Designing a minibinder for a BlaI/MecI/CopY family regulator

How can a small protein hold a surface where oily side chains lie among charged ones? That is the problem at this largely helical site on a BlaI/MecI/CopY family transcriptional regulator from Lachnospiraceae. Every structure here, and every gain or loss in binding, is computed rather than measured.

Target sequence: MKTKVSGAELEILEYLWKVREACTFAALLYHFNTVKNKQWCRQTLNTCLLRLKKRGLLQQDKIGTKSFYTPTLTRVEYEQKCAEEILQEAYGGTLANFIAALTGKDSITEIDKDELLDYILSRK

Starting binder, 64 residues: VMSPRARRRRLLEELRAQLRSDFDEYMRRRKQSGGPPHDGITDRDLRLVYNFFMNLIDEALARQ

The predicted pose of the binder on its target:
Amino acid sequence: MKTKVSGAELEILEYLWKVREACTFAALLYHFNTVKNKQWCRQTLNTCLLRLKKRGLLQQDKIGTKSFYTPTLTRVEYEQKCAEEILQEAYGGTLANFIAALTGKDSITEIDKDELLDYILSRK
Amino acid sequence: VMSPRARRRRLLEELRAQLRSDFDEYMRRRKQSGGPPHDGITDRDLRLVYNFFMNLIDEALARQ
Repeated sequence: MKTKVSGAELEILEYLWKVREACTFAALLYHFNTVKNKQWCRQTLNTCLLRLKKRGLLQQDKIGTKSFYTPTLTRVEYEQKCAEEILQEAYGGTLANFIAALTGKDSITEIDKDELLDYILSRK
Repeated sequence: VMSPRARRRRLLEELRAQLRSDFDEYMRRRKQSGGPPHDGITDRDLRLVYNFFMNLIDEALARQ
């Protein structure tokens, strides 16, 4: 299952990253309908929240009768996972392949790039 | 004679500068050629991967 989301799901994540606190269902619905003027019914928001939960991008915690929603990843962690998936799908999972695609060259430099790439990735 | 640590730092800085230049040129040529990327790779996807690598390089420099 791909990590990258778009549309309403991404807008929900972006808002949660901006406010940096758990939100109730009611708070989310208020924000998107009153501030963003999305005109979402409750079912639309619930469907988006369930999809985000199923992807592992959102955590729901019940405190009393209220559910609170928080992202499981920071924005940076989300973007990193998306980038890793794109790298794997399009470039064989290597920085070297990405660089080669950008330049149209066999190699970016004559330096010891294998050692440098290993250091960057912190594998050694 | 430069130490291995000093050489690595210099190479990381060179890589960062080269990657930035190559990415800017690639995106410029891509805009001039028009049309979306093959295999459904959007400009946003490319920027995500580029930012990922630039962040890795910056983290490696911070460890120096």

Each step mutates the incumbent, the best binder so far. Residues belong to the binder unless marked as the target's.

In helix 2, D45 forms a salt bridge with target K4, and F53 packs against target L87, L95 and F98. If the D45N/F53E variant were made, would it lose its grip?

Prediction: Yes, badly, and no reliable pose emerges. Burying glutamate among oily residues is probably costly, though the lost salt bridge may also matter.

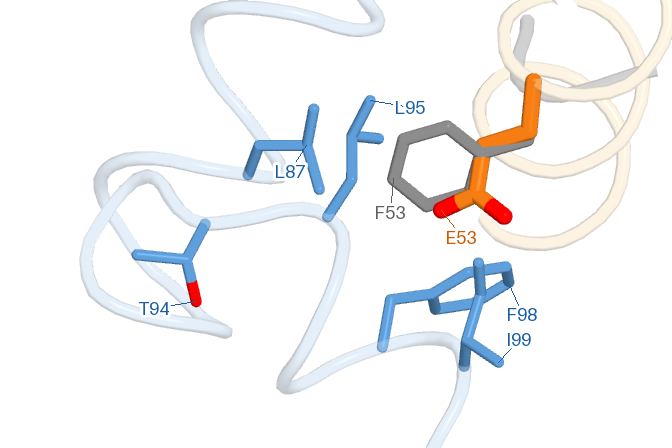
F53E is shown with target L87, L95 and F98, the old side chain in gray, the new in orange and target residues in blue. Only one of the repeated predictions is pictured each time, with dashes for its possible hydrogen bonds; the text follows the consensus of the predictions, so the two can differ.

L11, in helix 1, touches target L116, while F53 keeps its original contacts. If we introduced L11A and F53A, should we expect improvement?

Prediction: No, expect a decline. A11 touches target I111 and L116, but A53 only grazes target L95, suggesting that the ring leaves a hole.

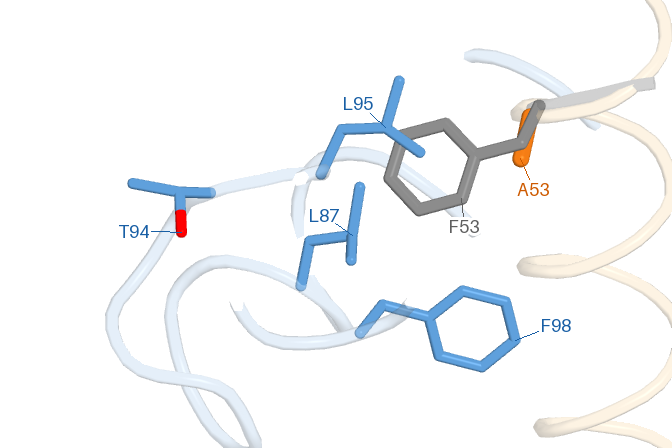
F53A appears beside target L87, L95 and F98.

In helix 2, L48 rests against target E79 and L56 against target I120. Would L48A with L56Q make binding worse or better?

Prediction: Much worse, with no dependable pose. Shrinking one leucine and making the other polar probably both weaken nonpolar packing.

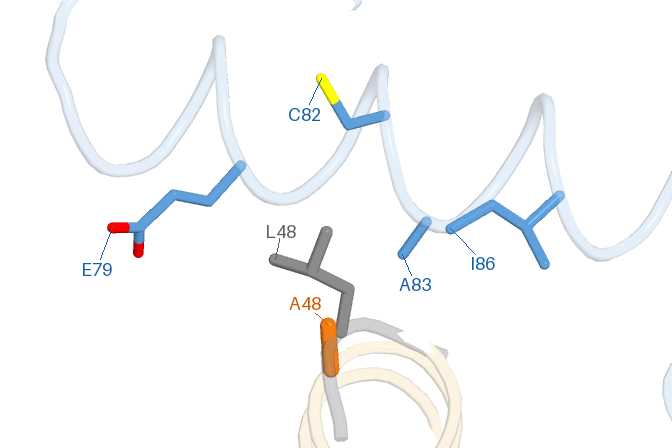
L48A is drawn with target E79, C82, A83 and I86.

L11 contacts target L116, and V49, in helix 2, contacts target I86 and F98. Assuming L11D/V49A were built, would it beat the incumbent?

Prediction: It would fall far short, and its placement is uncertain. Aspartate puts charge beside a leucine, while alanine may leave a gap.

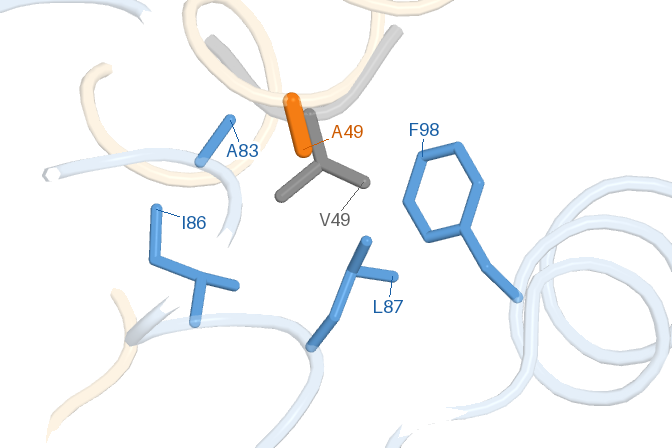
V49A is shown among target I86, L87 and F98.

L19, in helix 1, only brushes target F98, I99 and L102, as L46, in helix 2, does target Y91 and F98. What is the expected affinity change for L19W with L46I?

Prediction: A large decrease, without a trustworthy pose. Tryptophan may be too bulky, or isoleucine's branching may fit poorly.

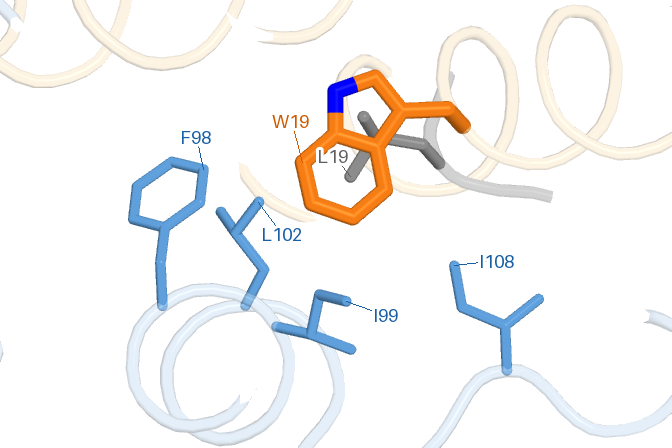
L19W appears with target F98, I99 and L102.

D45 pairs with target K4, and L48 leans on target E79. Would D45Q and L48Y loosen the binder's hold?

Prediction: Yes. Y48 touches target E79 and C82, but Q45 retains only packing on target I86. The missing salt bridge may outweigh the added contact.

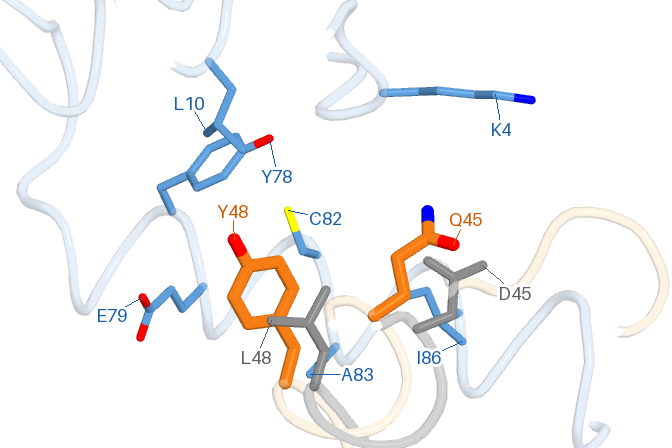
L48Y and D45Q are drawn with target K4, E79, C82 and I86.

L19 grazes target F98, I99 and L102, and R44, in helix 2, hardly reaches target L10. Should we expect L19M with R44E to improve the binder?

Prediction: Yes, and this becomes the incumbent. M19 packs against target F98 and I99, E44 forms a salt bridge with target K4, and F53 trades target L87 for I99 and L117. Methionine's flexibility and the charge reversal near a lysine could each help.

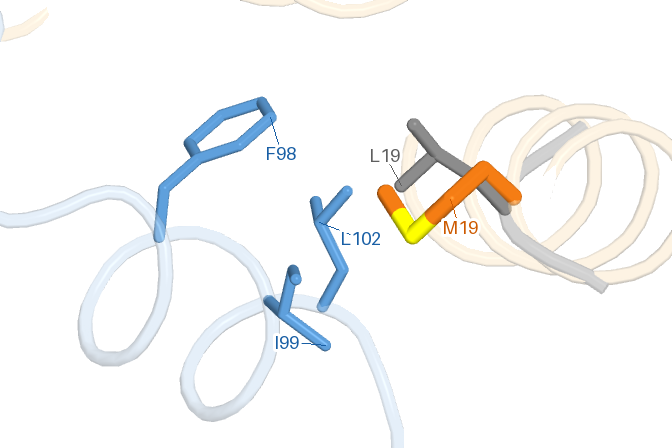
L19M is shown beside target F98, I99 and L102.

M19 now meets target F98 and I99, and Y26, further along helix 1, meets target L102. Hypothetically, would M19W with Y26W bind worse or better?

Prediction: Far worse, with no credible pose. Both variants carrying W19 fare badly, which suggests crowding, although neither tests it alone.

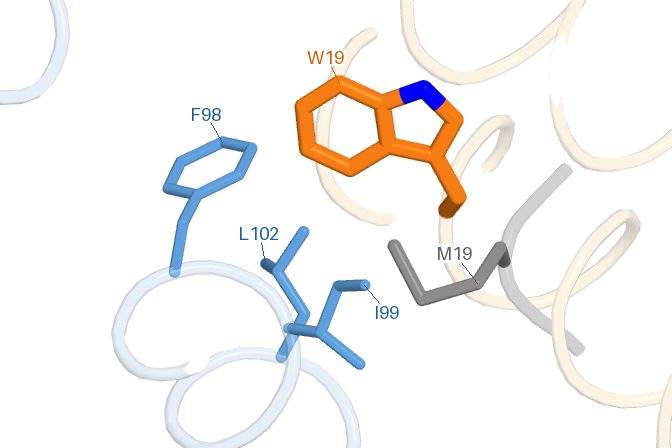
M19W appears with target F98, I99 and L102.

L48 packs against target K4, E79 and I86, while the terminal Q64 hydrogen-bonds to target Y119. Would L48H/Q64I outdo the incumbent?

Prediction: No, it would trail far behind. H48 hydrogen-bonds to target E79 and touches C82 but leaves K4 and I86, and I64 only packs on target Y119. The new bond apparently cannot repay these losses.

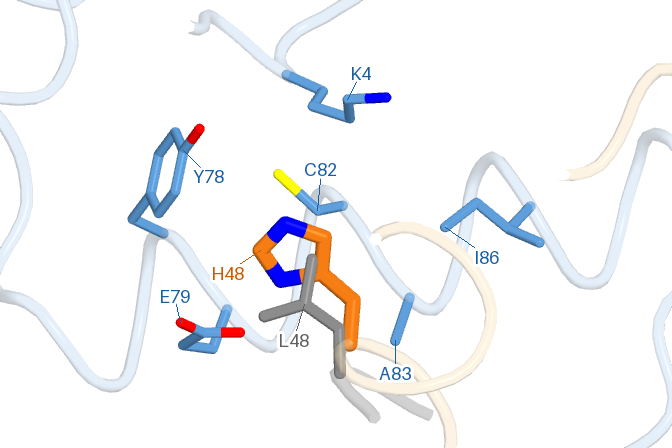
L48H is drawn with target K4, E79, C82 and I86.

R7, in helix 1, forms a salt bridge with target D112, as E44 does with target K4. How should affinity change with R7F and E44Q?

Prediction: It decreases. F7 finds no lasting partner, and Q44 hydrogen-bonds to target K4. Giving up the charge pairs is the likely cost.

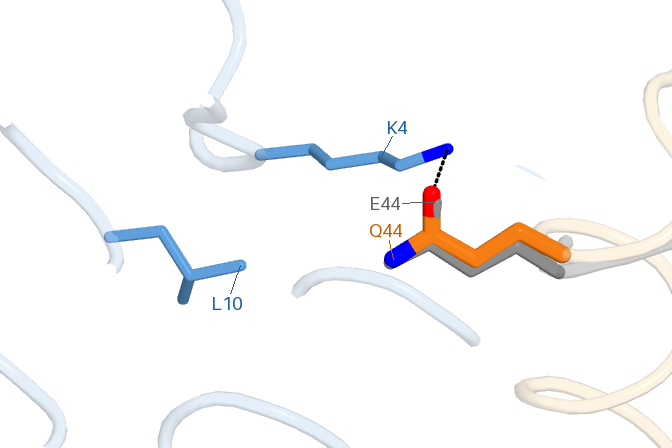
E44Q is shown near target K4 and L10.

In helix 1, L12 nestles against target L116, Y119 and I120, and F23 touches target L102. If L12Y/F23N were made, would its grip weaken?

Prediction: Yes, greatly, leaving its position unresolved. Tyrosine may overfill the leucine's space, and asparagine offers little oily surface.

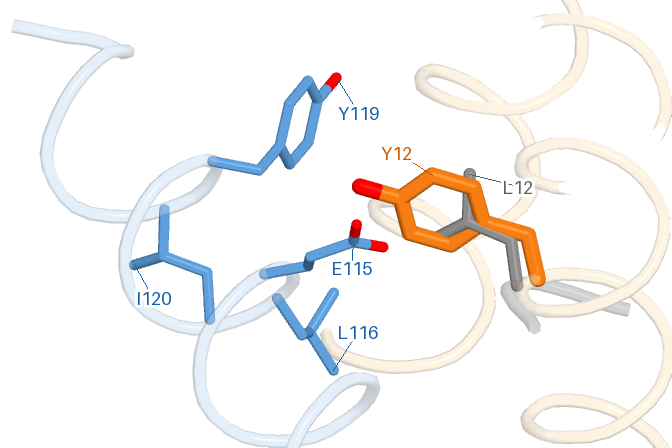
L12Y appears among target L116, Y119 and I120.

E14, in helix 1, skims target I108, and L48 contacts target K4, E79 and I86. Would introducing E14D and L48Q bring improvement?

Prediction: No, expect a steep decline. D14 makes no stable contact, and Q48 hydrogen-bonds to target K4 but gives up the packing. Leucine seems the better shape here, though it is never replaced alone.

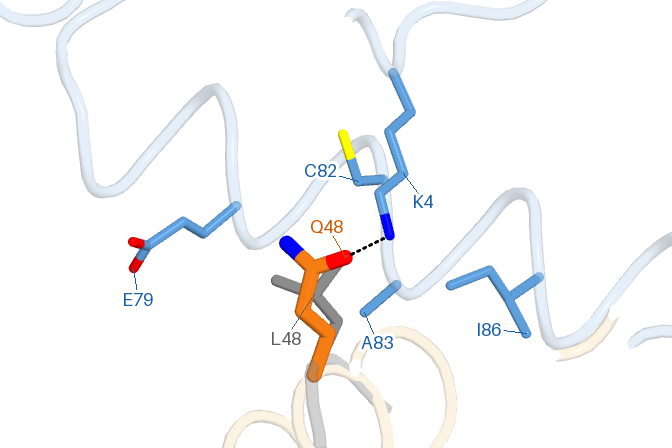
L48Q is drawn with target K4, E79 and I86.

Y26 rests on target L102, and N55, in helix 2, scarcely meets target Q80. Would Y26E with N55R make binding worse or better?

Prediction: Better, so both mutations are kept. E26 still touches target L102, while R55 reaches target V76 and forms a salt bridge with target E79. Arginine's length and charge plausibly help, but its share cannot be separated.

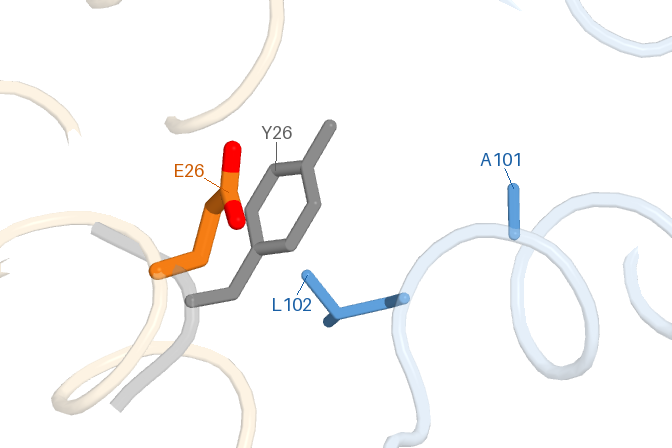
Y26E is shown beside target A101 and L102.

L11 touches target D112 and L116, and R63, late in helix 2, hydrogen-bonds to the backbone of target Y119 and I120. Assuming L11Q/R63E were built, would it beat the incumbent?

Prediction: Probably not; it would fall short. The binder shifts, Q11 moves to target L117, E63 loses steady contact and R7 parts from target D112. Glutamate cannot donate arginine's hydrogen bonds, which may contribute.

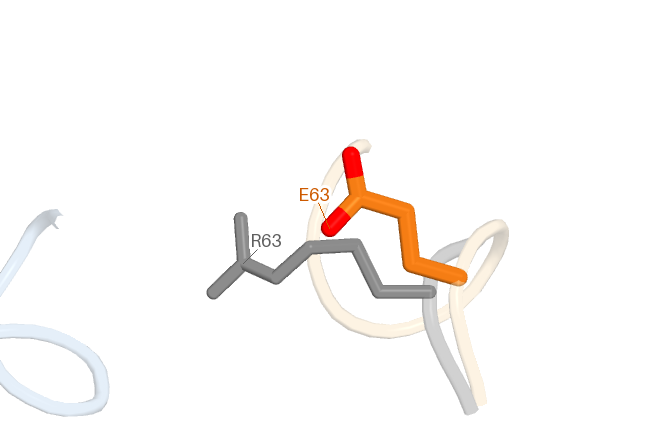
R63E is shown with the old binder laid onto the new pose and no target residue close enough to draw.

I41, in the loop between the helices, packs against target A90. What affinity change is expected for I41V?

Prediction: An increase, making this the incumbent. V41 only brushes target A90 and Y91. The gain belongs to this mutation alone, but the contacts do not explain it.

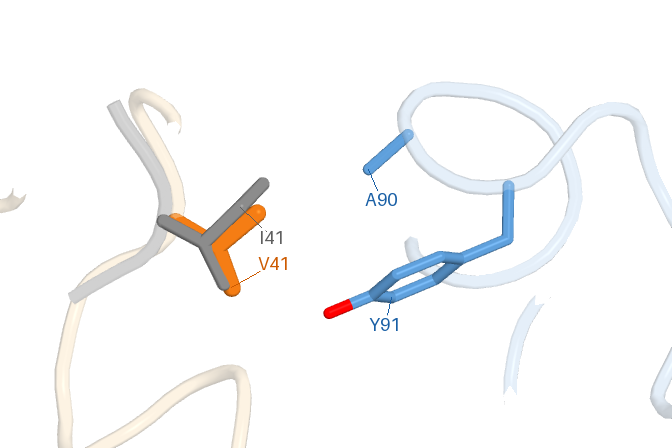
I41V appears with target A90 and Y91.

L15, in helix 1, lies against target I108 and L116. Would the L15I variant lose its grip?

Prediction: Yes, much of it. I15 keeps only target L116, M19 loses target L102, and F53 swaps target I99 and L117 for L87. Branching closer to the backbone seems to disturb packing across both helices.

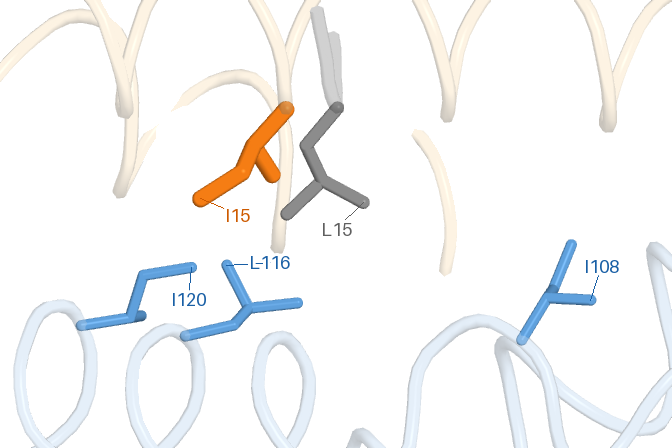
L15I is drawn with target I108, L116 and I120.

L15 touches target I108 and L116, while F52, in helix 2, covers target Q80, A83 and E84. If we combined L15I with F52Y, should we expect improvement?

Prediction: No, expect a sharp decline. Y52 adds a hydrogen bond to target E84, but I15 again misses target I108 and the binder shifts. L15I is damaging by itself, so tyrosine's effect remains unclear.

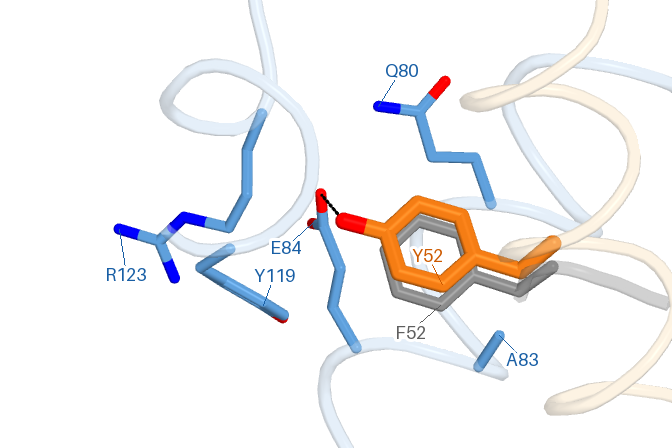
F52Y is shown with target Q80, A83 and E84.

The best design carries L19M, Y26E, I41V, R44E and N55R. It is predicted to bind far better than the starting binder, with a confidently modelled interface.

Final sequence: VMSPRARRRRLLEELRAQMRSDFDEEMRRRKQSGGPPHDGVTDEDLRLVYNFFMRLIDEALARQ

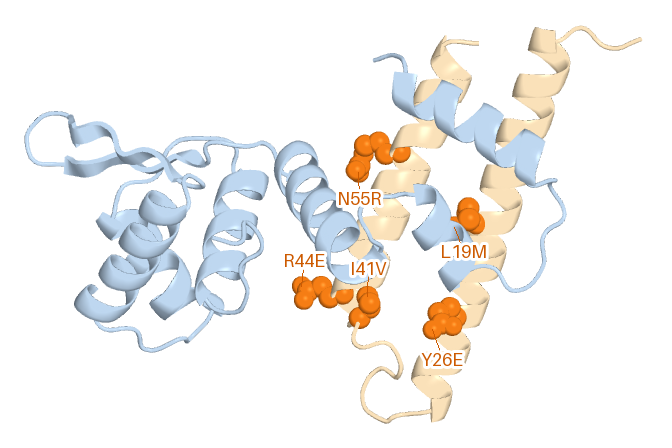
The final complex shows the target in pale blue, the binder in pale orange and side chains that differ from the start as orange spheres.

What does this target want from a binder? The predictions favor a closely fitted nonpolar core: L11, L12 and L15 around target L116, flexible M19 and aromatic F53 against target F98 and I99, and L48 and V49 on target I86. In the loop, they prefer valine to isoleucine at position 41.

Around that core, they favor acidic E44 and D45 beside target K4, R7 opposite target D112, and R63 donating hydrogen bonds to the target backbone. R55 reaches target V76, although its salt bridge does not persist in the final model.

They discourage tryptophan at 19, small or charged residues at 53, neutralizing the salt bridges and trading leucine packing for a hydrogen bond. Most of these lessons rest on paired mutations. The clearest warning is against isoleucine at 15, where shape appears to matter even at equal size.